Q: The target is a phospholipase from Streptomycetaceae, possibly a single domain of it: MPRVTTPDHHTQDPHQHEHLPLPVPSHKGSVVLDIGAGNGALVIHANAVDDGLEIHISPAGRDEQRTHAAVRPRHLPDRTLFAAVITPLPAGSYTVWHQHGARHGTTVINDGQVSDYQWT

The starting binder is a nanobody: AVQLQASGGGFVQPGGSLRLSCAASGFTSDAYVVGWFRQAPGKEREFVSLIITIAGITYYADSVKGRFTISRDNSKNTVYLQMNSLRAEDTATYYCAAGSSISADPRKWSYWGQGTQVTVSS

Where do they meet?

A: Mostly along the target's strands and nearby loops. With sequential rather than antibody numbering, binder CDR3 residues Ser100 and Ile102 form backbone hydrogen bonds with target Val114 and Gly112. In CDR2, Ile54 and Ala55 cover target Val43 and Val85, while Tyr59 joins framework Phe47 against target Ile35. All structures and outcomes here are computed, with no experiment behind them.

Q: If the starting design acquires S101Q, which way does binding move?

A: Sharply downward, most likely. Binder Ser101 hydrogen-bonds to target Gln113, and with glutamine no reliable pose emerges. The longer side chain may not fit this spacing.

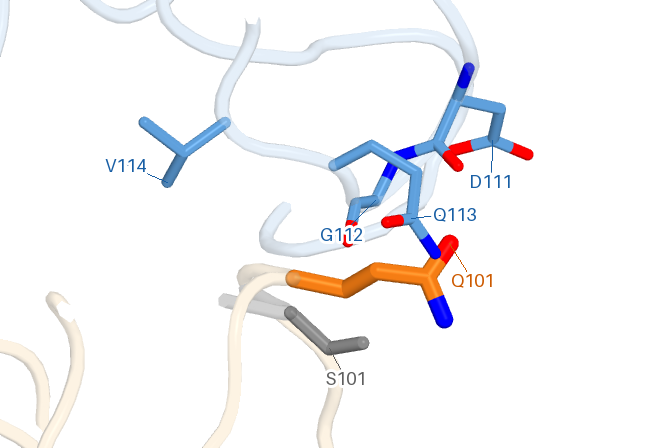
S101Q near target Gly112 and Gln113, with the old side chain gray, the new one orange and target residues blue. Here and below, any dashes link polar atoms that lie close in one sampled model; some don't hold up in repeat predictions, and the text doesn't count them.

Q: Is binding preserved, improved or reduced following I54Y/Y59D?

A: Greatly reduced, in the prediction. Binder Ile54 lies against target Val43, Arg74 and Leu81, where tyrosine may be too bulky. Aspartate at 59 would put a charge beside the target's nonpolar Ile35. Either could be responsible.

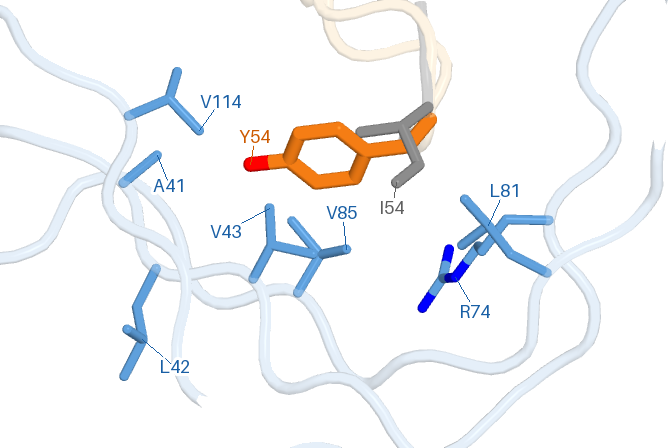
I54Y near target Val43, Arg74 and Leu81.

Q: How would I54L/S100E change engagement with the target?

A: It is predicted to weaken it severely. Leucine keeps binder position 54 hydrophobic but changes its branching, while glutamate adds charge beside the backbone bond to target Val114. Their effects cannot be separated.

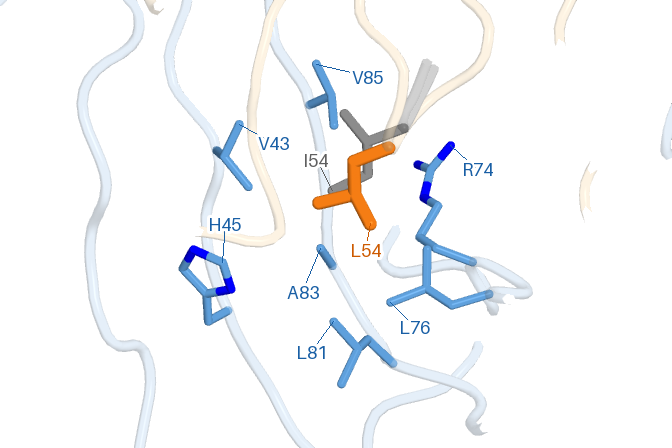
I54L near target Val43, Arg74 and Leu81.

Q: Does Y32K/A55V raise binding?

A: No, predicted binding falls steeply. Binder Tyr32 only grazes target His45, Val114 and Asp116, whereas Ala55 rests on target Val85. Valine may crowd that contact, though the lysine could also contribute.

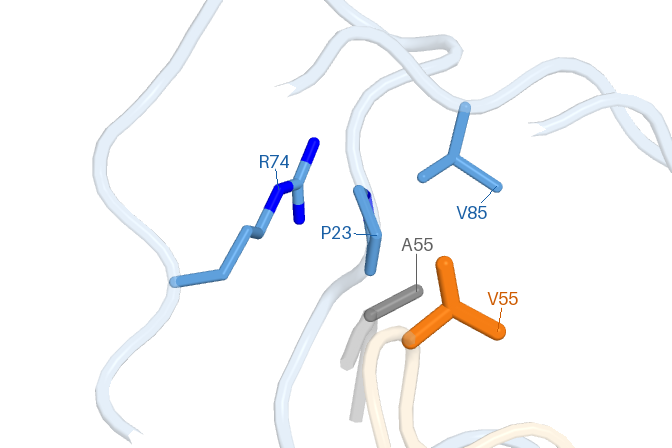
A55V near target Arg74 and Val85.

Q: Where does binding go with A55K/Y59A?

A: Far downward, most likely. A long, charged side chain replaces the methyl facing target Val85, and the ring covering target Ile35 disappears. Both plausibly spoil nonpolar packing.

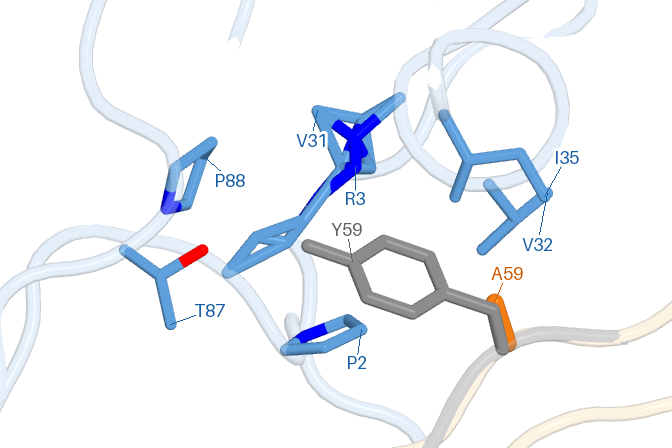
Y59A near target Val32, Ile35 and Thr87.

Q: Is binding preserved, improved or reduced with Y59I/S100T?

A: Much reduced, as modelled. Both new side chains branch close to the backbone, which might disturb the packing on target Ile35 or the pairing with target Val114. There is no dependable pose to show which.

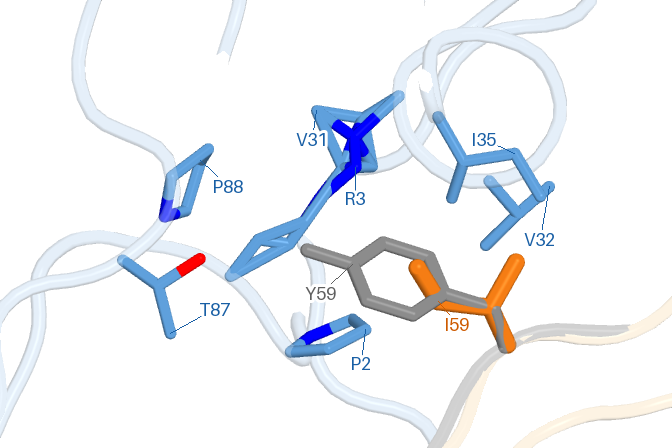
Y59I near target Ile35 and Thr87.

Q: What does I54T/Y59W do to engagement?

A: It is expected to weaken it greatly, so the start remains the running best. Threonine offers target Val43 and Leu81 less hydrophobic surface, and tryptophan may be too large beside target Ile35.

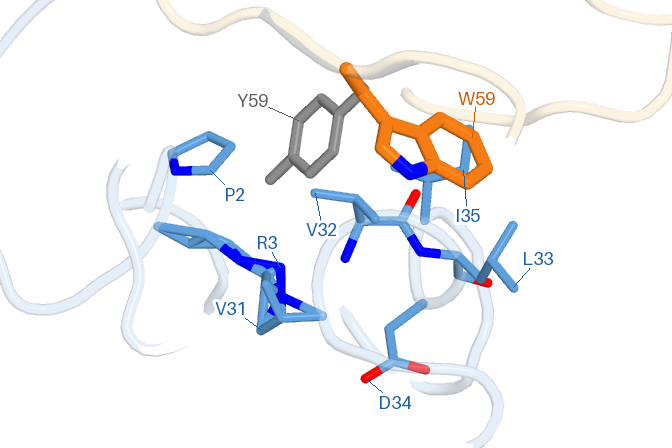
Y59W near target Val32, Leu33 and Ile35.

Q: Say whether Y32M/I102L raises binding.

A: It does in the prediction, and this candidate becomes the running best. The pose shifts. Binder Leu102 keeps isoleucine's backbone bond to target Gly112 and its packing against Ala41 and Gly112, and also reaches target Gly40, Gln113 and Val114. Binder Met32 makes no lasting contact. Leucine's shape may suit this patch, but this pair alone cannot assign credit.

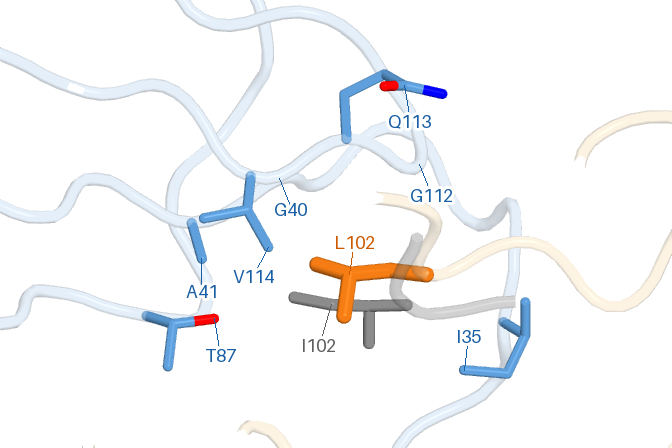
I102L among target Gly40, Ala41, Gly112, Gln113 and Val114.

Q: If the running best acquires L102I, which way does binding move?

A: Steeply downward, most likely. Leucine's broad contact around target Gly112 gives way to an uncertain pose. This candidate is simply the start plus Y32M, so the previous gain appears to need the leucine.

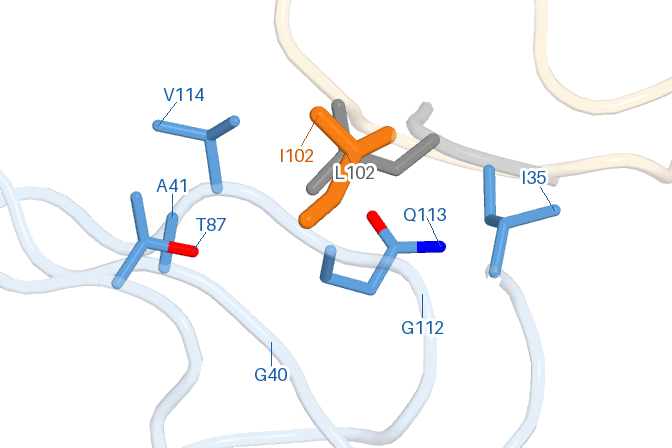
L102I near target Ala41, Gly112 and Val114.

Q: Is binding preserved, improved or reduced following A55M?

A: Greatly reduced, by prediction. This mutation isolates binder position 55, and suggests that the space against target Val85 fits a methyl group but not a long side chain, even a hydrophobic one.

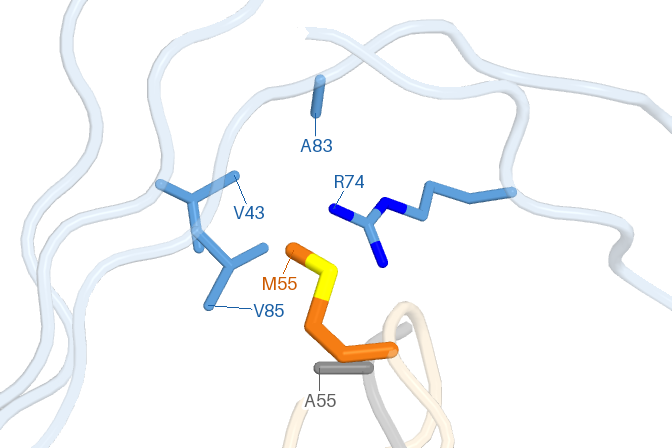
A55M near target Val43, Ala83 and Val85.

Q: How would T58I/L102H change engagement?

A: Modelled engagement weakens sharply. Binder Thr58 hydrogen-bonds to the backbone of target Gly29, which an isoleucine side chain cannot do. Histidine brings a polar ring to where leucine meets target Ala41 and Val114. Either change could matter.

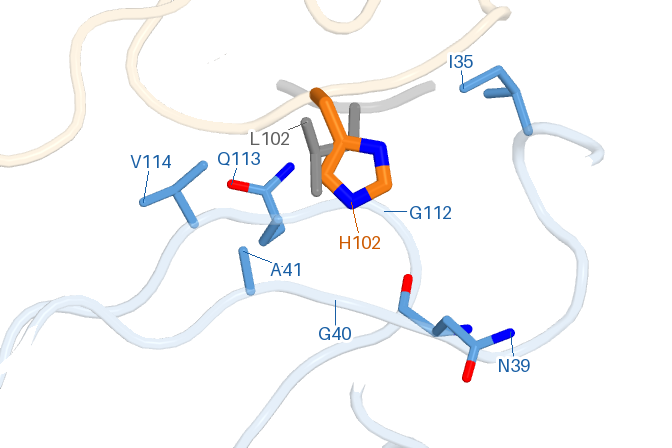
L102H near target Ala41, Gly112 and Val114.

Q: Does S101G raise binding?

A: No, it lowers predicted binding a great deal. In the running best, binder Ser101 only brushes target Gly112 and Gln113, so the contacts don't explain the drop. Glycine may make CDR3 too flexible between its two backbone anchors.

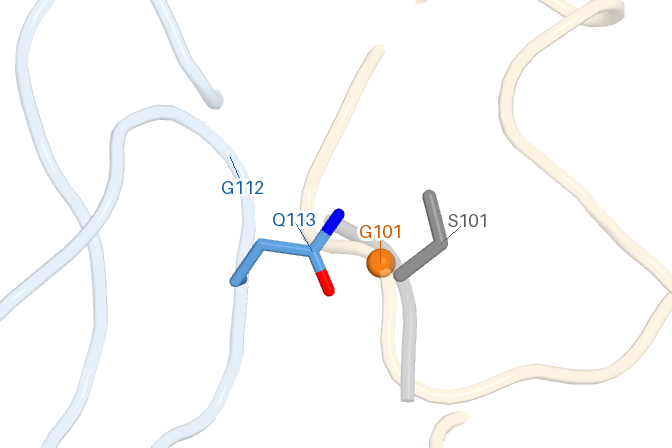
S101G beside target Gly112 and Gln113.

Q: Suppose the running best acquires S100N/L102I. Where does binding go?

A: Upward, most likely, and both mutations carry forward. The pose shifts, with the backbone bonds to target Val114 and Gly112 intact. Binder Asn100 lacks serine's hydrogen bond to target Gln113, and Ile102 packs more narrowly, on target Gly40 and Gly112, so the contacts offer no clear reason. Since L102I alone does badly, asparagine makes the difference, perhaps by favoring a loop shape that accommodates isoleucine.

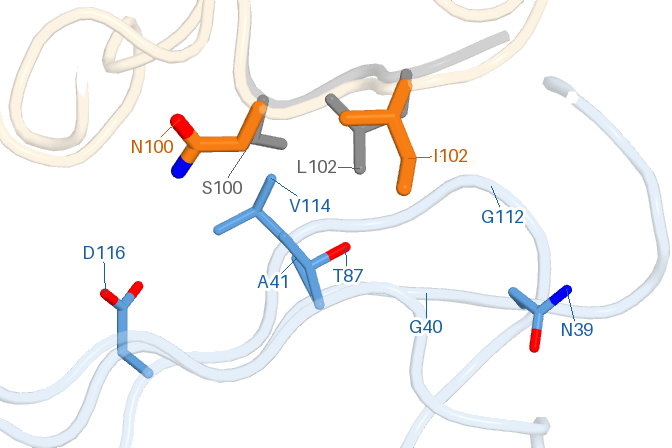
S100N/L102I near target Gly40, Gly112 and Val114.

Q: Is binding preserved, improved or reduced with A55Y/N100Q?

A: Heavily reduced, as computed. Tyrosine probably crowds target Val85, in line with the other enlargements of binder Ala55. Glutamine lengthens the residue paired with target Val114, but its own effect is unknown.

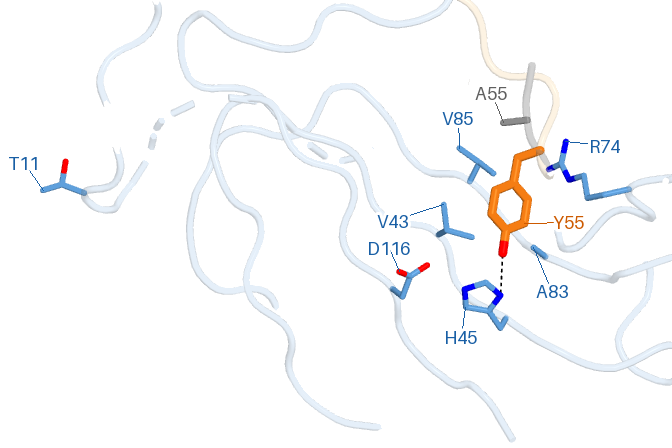
A55Y near target Val43, Arg74 and Val85.

Q: How would A31S change engagement?

A: It is predicted to strengthen it, giving a new running best. Binder Ala31 has no stable contact, whereas Ser31 touches target Val43 and hydrogen-bonds to target Asp116, whose carboxylate is a natural partner for a hydroxyl. Next door, binder Asp30 gains a salt bridge with target Arg79 and packing against Leu81. Binder Ile102 picks up target Gln113, while Met32 loses a contact it had acquired with target Val114. The hydroxyl may help seat CDR1.

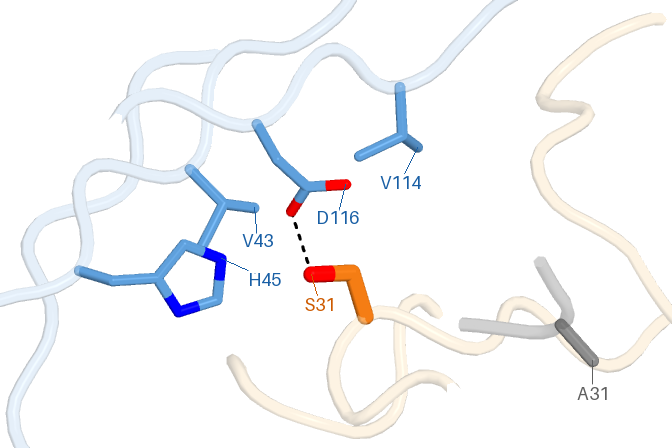
A31S near target Val43, His45 and Asp116.

Q: Say whether T58F/I102R raises binding.

A: It doesn't; expected binding drops sharply. Phenylalanine has no hydroxyl to offer the backbone of target Gly29, and arginine brings length and charge to the close packing at target Gly40 and Gly112. Neither can be singled out.

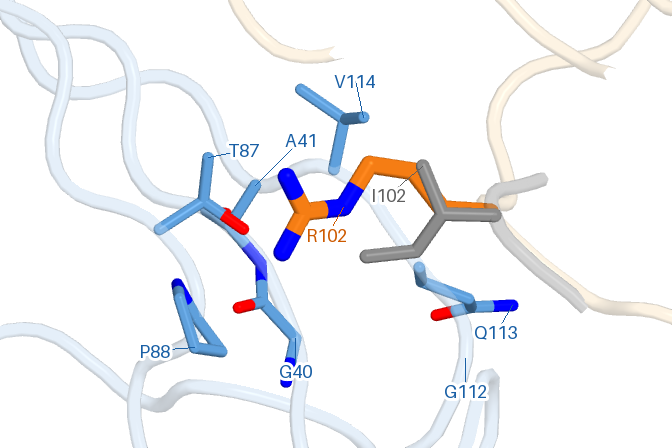
I102R near target Gly40, Gly112 and Gln113.

Q: Which candidate ranks best overall?

A: The one carrying A31S/Y32M/S100N, with a confidently modelled interface and far better predicted binding than the start: AVQLQASGGGFVQPGGSLRLSCAASGFTSDSMVVGWFRQAPGKEREFVSLIITIAGITYYADSVKGRFTISRDNSKNTVYLQMNSLRAEDTATYYCAAGNSISADPRKWSYWGQGTQVTVSS

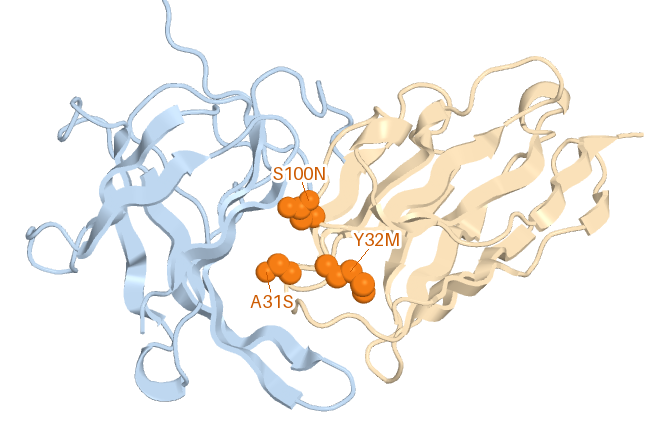
The final complex, with the target pale blue, the binder pale orange and the side chains changed by A31S/Y32M/S100N as orange spheres.

Q: What does this target want from a binder?

A: The predictions favor a CDR3 whose backbone pairs with target Val114 and Gly112 through positions 100 and 102, with serine between them. Position 102 suits an aliphatic side chain matched to its neighbors: alongside Met32, leucine works with Ser100, and isoleucine with Asn100.

In CDR1, they favor Ser31 facing target Asp116 and Asp30 facing target Arg79. In CDR2, the best candidate keeps hydrophobic Ile54 on target Val43, small Ala55 on target Val85 and Thr58 bonded to target Gly29. Its Tyr59 both covers target Ile35 and hydrogen-bonds to target Thr87.

They argue against bulk at binder position 55 and against glycine or glutamine at 101. Replacements at 54, 58 and 59, and histidine or arginine at 102, also fare poorly, but appear only in pairs, so those warnings are less certain.